A phenylalanine, set beside a leucine in a loop, marks this site on a PRC-barrel domain-containing protein from Bacillaceae. The binder is a nanobody, numbered sequentially along its chain. All structures and outcomes here come from a predictive model, and real binding may differ.

Target: MRTFSLLKGLPVYSHDGKQLGNVVDLLVQEDGKVASIVVEGKRLFQRDTFIPIESVLSFDNDGITISSSTTKYSTRQEKNTHYLNTHHSLAKKFVKSENGEVLGILEDVFFQEELGTIEGYKITDGFFSDISDGKKVIKSNDFTVNKDTIIFKAKRK

Starting nanobody: QVQLVESGGGLVQAGDSLTLSCAASGRGFIIKRMGWFRQHPGKEREFVASIDWKSGSTYYADSVKGRFTISRDDVKNMVYLQMNSLKPEDTAVYYCAARAYVEDPDGGGDDIYWGQGTQVTVSS

## Candidate 1: Y101W

The binder's Tyr101, in CDR3, rests against the target's His87. Carrying Y101W, the binder forms a stronger predicted interaction than the starting design and becomes the running best. Trp101 spans the target's Tyr83, His87 and His88 and hydrogen-bonds to Tyr83, so its broader ring probably fits this aromatic patch better. The binder also gains salt bridges from Lys32 and Asp104 to the target's Asp48 and Arg76, respectively.

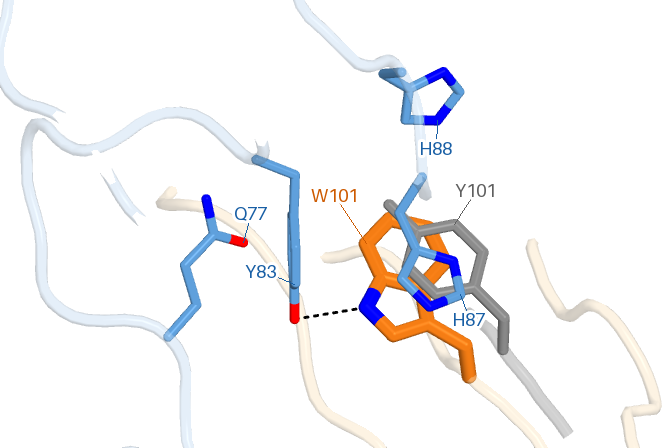
Y101W near the target's Tyr83, His87 and His88, with the old side chain gray, the new orange and target residues blue. These views use one predicted model apiece and draw its polar contacts as dashes; the text counts only contacts that most of the models share.

## Candidate 2: I112W

The binder's Ile112, in CDR3, lies against the target's Phe45, Gln46 and Arg47. Our model suggests that I112W greatly hinders recognition. No reliable pose emerges, perhaps because tryptophan is too bulky here.

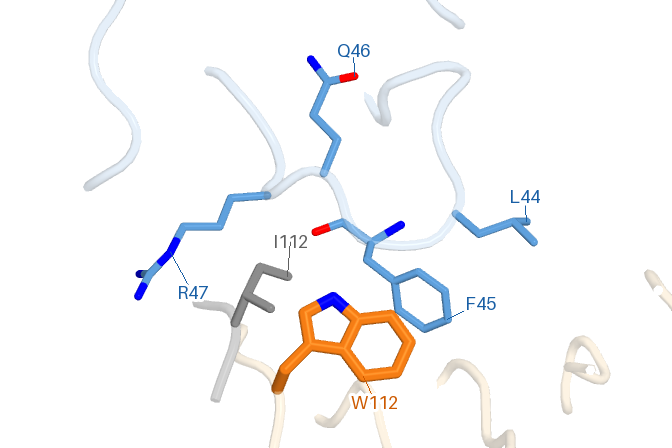
I112W beside the target's Phe45, Gln46 and Arg47.

## Candidate 3: G35H, A97M, G107H

The binder's Gly35 grazes the target's Phe45 and Ala97 packs against it, while Gly107 brushes the target's Gln77. Once G35H, A97M and G107H are in the sequence, expected affinity is much lower. The model cannot place the binder confidently. Crowding around Phe45 is plausible, though no single swap can be blamed.

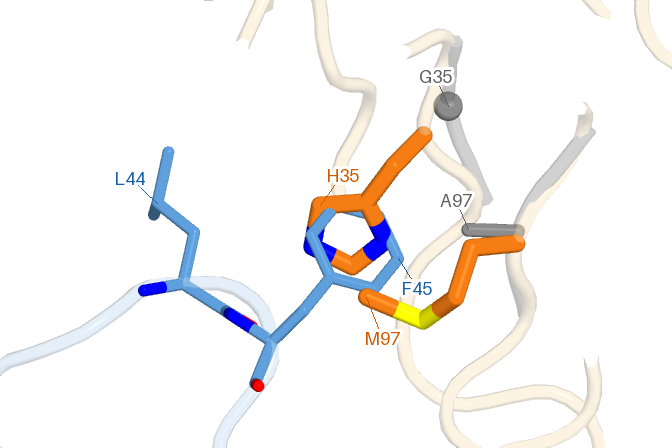
A97M and G35H, overlaid on the earlier pose, near the target's Leu44 and Phe45.

## Candidate 4: R33P, D52N, W101Y

The binder's Arg33, in CDR1, contacts the target's Leu44 and Phe45 and hydrogen-bonds to the Leu44 backbone. Binder Asp52 has no steady partner, and Trp101 covers the aromatic patch. Carrying R33P, D52N and W101Y, the binder forms a far weaker predicted interaction than the running best. Its pose is uncertain. Proline cannot donate arginine's hydrogen bond and may distort the backbone, but the other swaps could contribute.

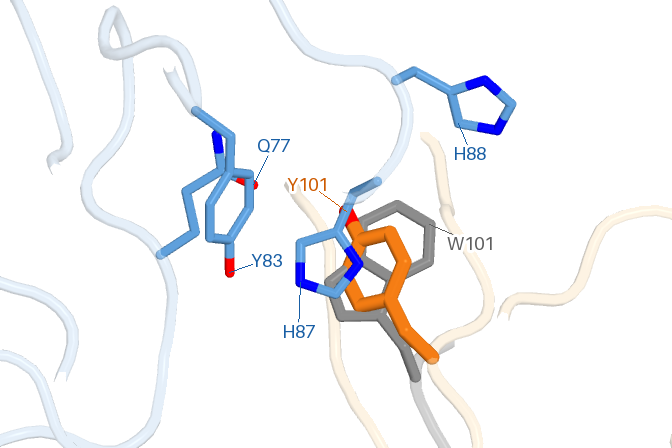
W101Y near the target's Tyr83, His87 and His88.

## Candidate 5: S50D, G109A, I112V

The binder's Ser50 and Ile112 both meet the target's Phe45, and Gly109 skims the target's Thr75. Our model suggests that S50D, G109A and I112V together hinder recognition. The pose shifts: binder Asp50 leaves Phe45, Val112 retains only that contact, and Phe47 loses the target's Leu44. A charge beside the ring and a shorter neighbor may loosen the hydrophobic packing.

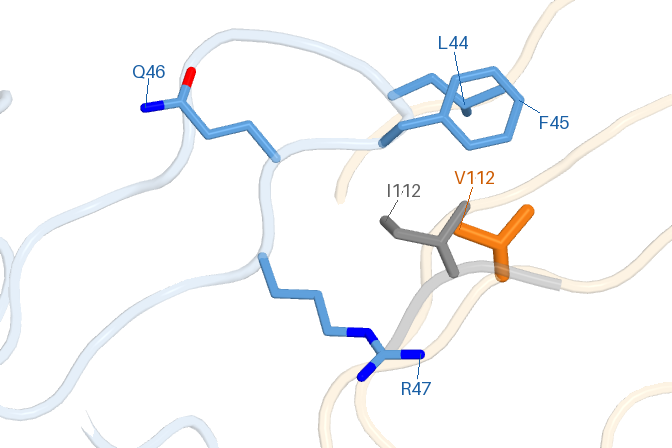
I112V beside the target's Phe45, Gln46 and Arg47.

## Candidate 6: D111A

The binder's Asp111, in CDR3, forms a salt bridge with the target's Arg47. Once D111A is in the sequence, expected affinity is higher, and this becomes the running best. Ala111 makes only glancing contact with Arg47, so the contacts do not explain the gain. The bridge may not have repaid the cost of stripping water from its charges.

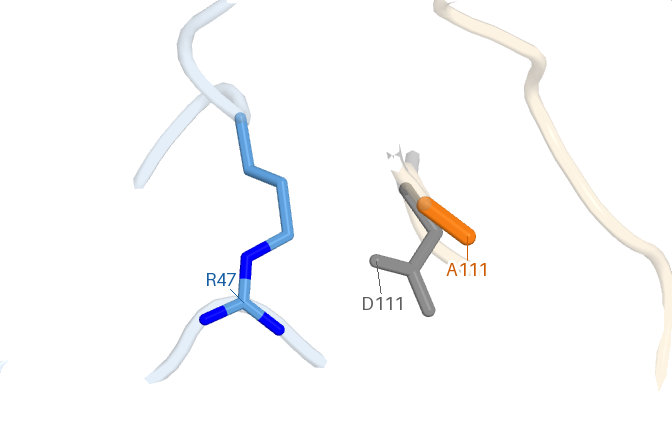
D111A beside the target's Arg47.

## Candidate 7: I30T, R33E, A97V

The binder's Ile30 has no steady contact, Arg33 bonds to the target's Leu44 backbone, and Ala97 meets the target's Phe45. Carrying I30T, R33E and A97V, the binder forms a stronger predicted interaction, and all three swaps join the running best. Thr30 remains unengaged, Glu33 hydrogen-bonds to the Phe45 backbone, and both Glu33 and Val97 pack against that residue. A closer fit there may outweigh a lost salt bridge between binder Arg99 and target Glu40, though the swaps' shares are unknown.

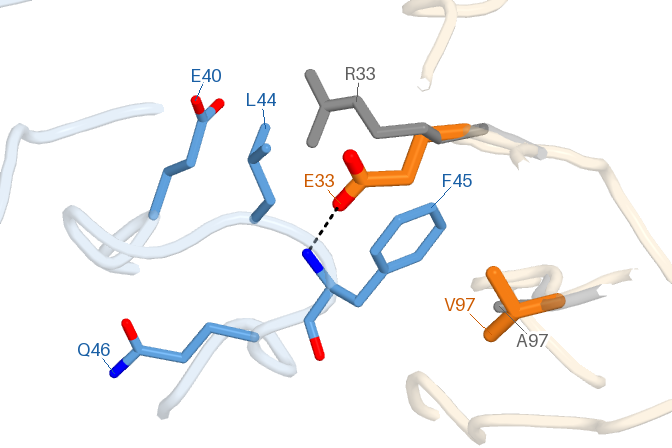
R33E and A97V near the target's Glu40, Leu44 and Phe45.

## Candidate 8: D110Y

The binder's Asp110, in CDR3, contacts the target's Arg47 and Asp48, hydrogen-bonding to the Asp48 backbone despite their like charges. Our model suggests that D110Y severely hinders recognition. No dependable pose is found, and the ring may simply lack room.

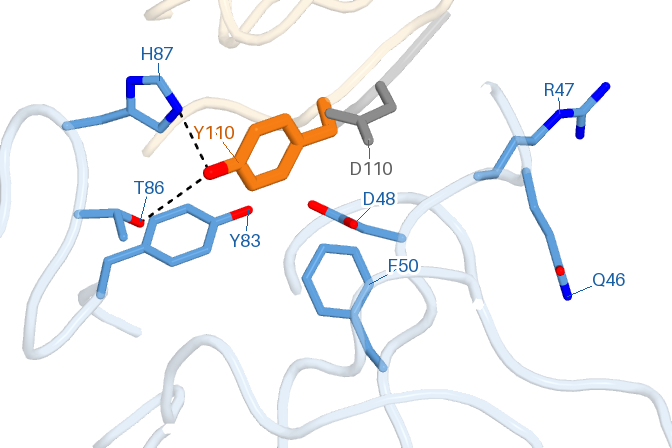
D110Y near the target's Arg47, Asp48 and Phe50.

## Candidate 9: D110T

The same binder aspartate, lying against the target's Arg47 and Asp48, now becomes threonine. Once D110T is in the sequence, expected affinity is lower. Thr110 keeps the backbone bond but loses Arg47. The binder's Arg99 regains the target's Glu40 but releases the Gln46 backbone, and binder Lys32 loses its bridge to Asp48. Aspartate thus seems to organize a polar network worth more than any repulsion it causes.

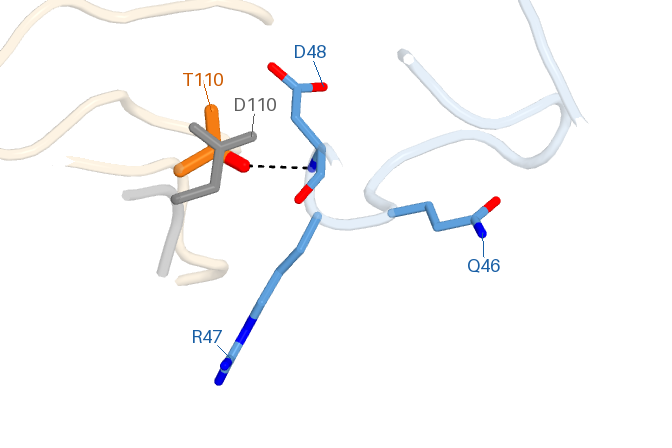
D110T beside the target's Gln46, Arg47 and Asp48.

## Candidate 10: R99I

The binder's Arg99, in CDR3, packs against the target's Phe45, bonds to the Gln46 backbone and pairs with Asp48. Carrying R99I, the binder forms a far weaker predicted interaction than the running best. The model settles on no pose, probably because isoleucine supplies neither the charge nor the hydrogen bond.

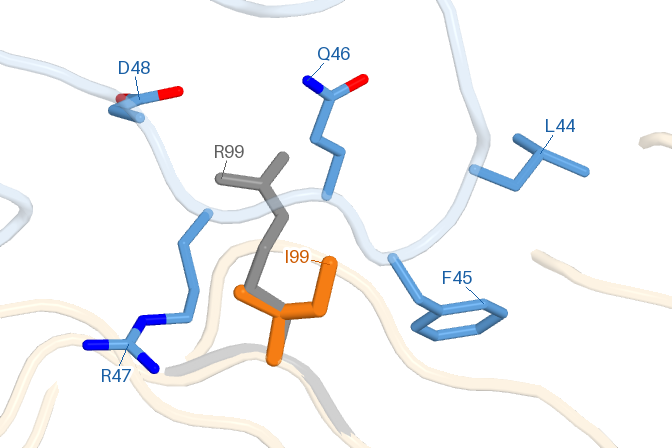
R99I, overlaid on the earlier pose, near the target's Phe45, Gln46 and Asp48.

## Candidate 11: G35L

The binder's Gly35, in CDR1, lightly touches the target's Phe45. Our model suggests that G35L sharply hinders recognition. Placement is again unreliable. As with the earlier histidine, a side chain here probably takes space that the phenylalanine needs.

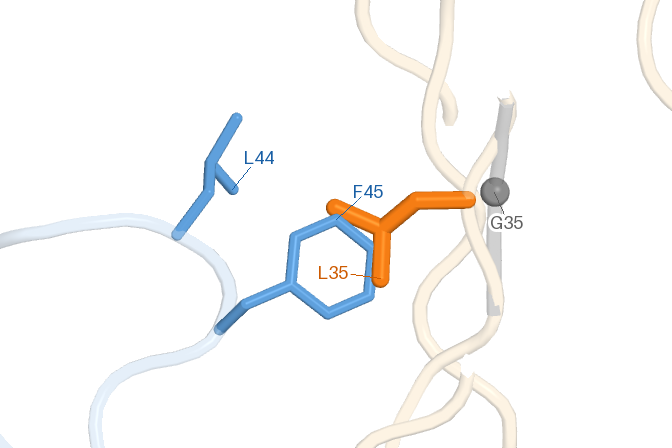
G35L, overlaid on the earlier pose, near the target's Leu44 and Phe45.

## Candidate 12: Y59L

The binder's Tyr59, in CDR2, leans on the target's Leu44. Once Y59L is in the sequence, expected affinity is essentially unchanged, and the running best keeps its tyrosine. Leu59 preserves the contact, suggesting that no ring is required.

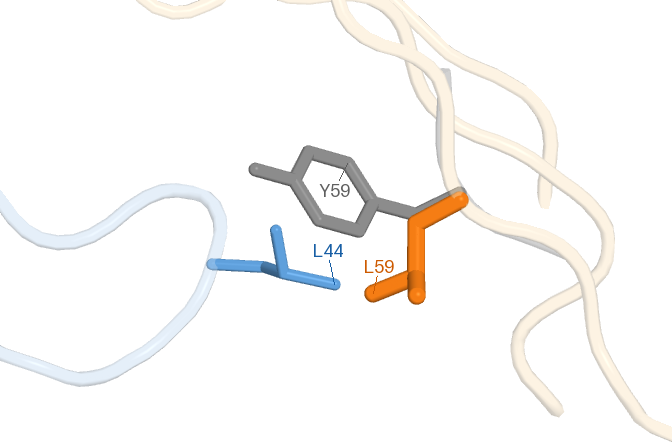
Y59L beside the target's Leu44.

## Candidate 13: K54R, V97A, W101Y

The binder's Lys54 has no steady partner, Val97 meets the target's Phe45, and Trp101 covers the aromatic patch. Carrying K54R, V97A and W101Y, the binder forms a weaker predicted interaction than the running best. Arg54 stays unengaged and Ala97 still reaches Phe45, but Tyr101 loses the target's His88 and the hydrogen bond to Tyr83. This fits the first candidate's preference for tryptophan, although V97A may also matter.

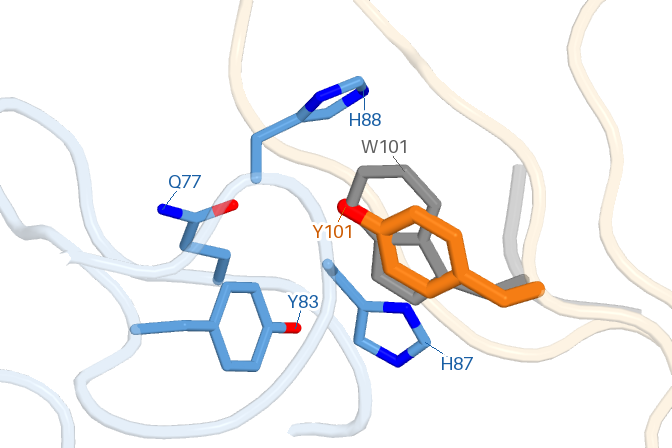
W101Y beside the target's Tyr83, His87 and His88.

## Candidate 14: E33P, W101Y, I112V

The binder's Glu33 bonds to the target's Phe45 backbone, Trp101 covers the aromatic patch, and Ile112 contacts the target's Phe45 and Arg47. Our model suggests that E33P, W101Y and I112V together greatly hinder recognition. No convincing pose remains. Both candidates with proline at 33 behave this way, which casts suspicion on it, although it is never tried alone.

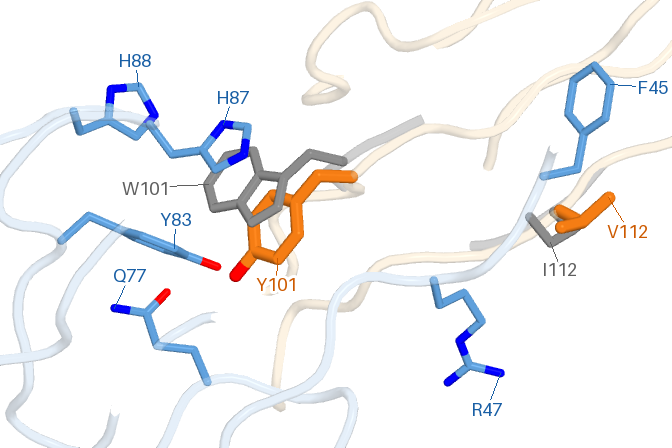
W101Y and I112V, overlaid on the earlier pose, near the target's Phe45, Arg47, Tyr83 and His87.

## Candidate 15: Y59A

The binder's Tyr59, resting on the target's Leu44, is now cut back to alanine. Once Y59A is in the sequence, expected affinity is about the same, and the running best stands. Ala59 scarcely reaches Leu44, so this contact apparently contributes little.

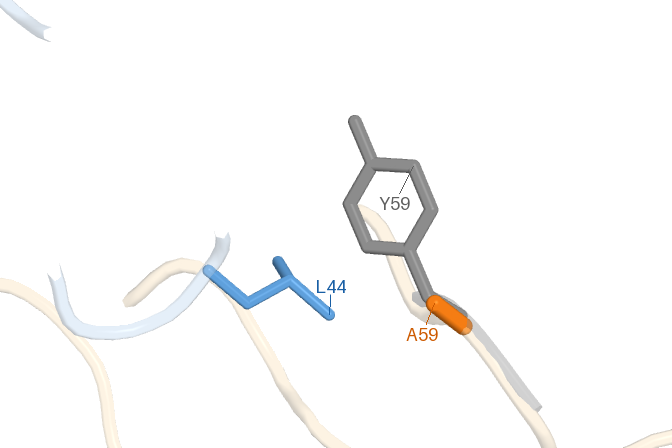
Y59A beside the target's Leu44.

## What the target wants

Candidate 7, carrying I30T, R33E, A97V, Y101W and D111A, is best overall. It has a confidently modelled interface and is predicted to bind far better than the start.

Final nanobody: QVQLVESGGGLVQAGDSLTLSCAASGRGFTIKEMGWFRQHPGKEREFVASIDWKSGSTYYADSVKGRFTISRDDVKNMVYLQMNSLKPEDTAVYYCVARAWVEDPDGGGDAIYWGQGTQVTVSS

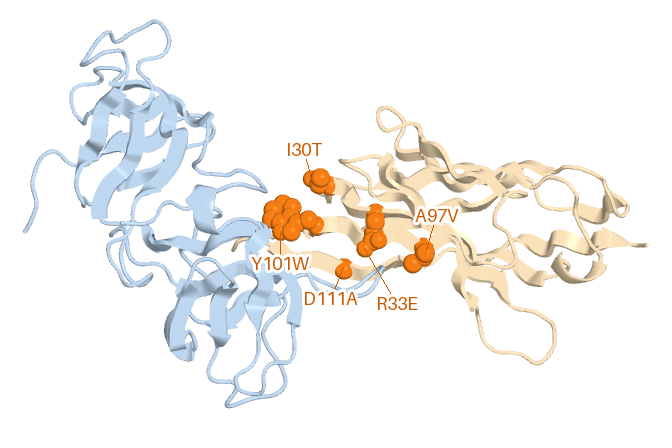
The final complex, with the target pale blue, the binder pale orange and changed side chains as orange spheres.

The predictions favor a snug pocket for the target's Phe45, lined by the binder's Glu33, Phe37, Ser50, Val97, Arg99 and Ile112, with glycine at 35 leaving room. They also favor tryptophan at binder position 101 for the target's Tyr83, His87 and His88, and arginine at 99 with aspartate at 110 around the target's Asp48. Alanine is preferred to aspartate at binder position 111, while 59 is tolerant.

The model disfavors bulky replacements at binder positions 35, 110 and 112, and loss of Arg99. Proline at 33 and aspartate at 50 are also suspect, though only from combined swaps.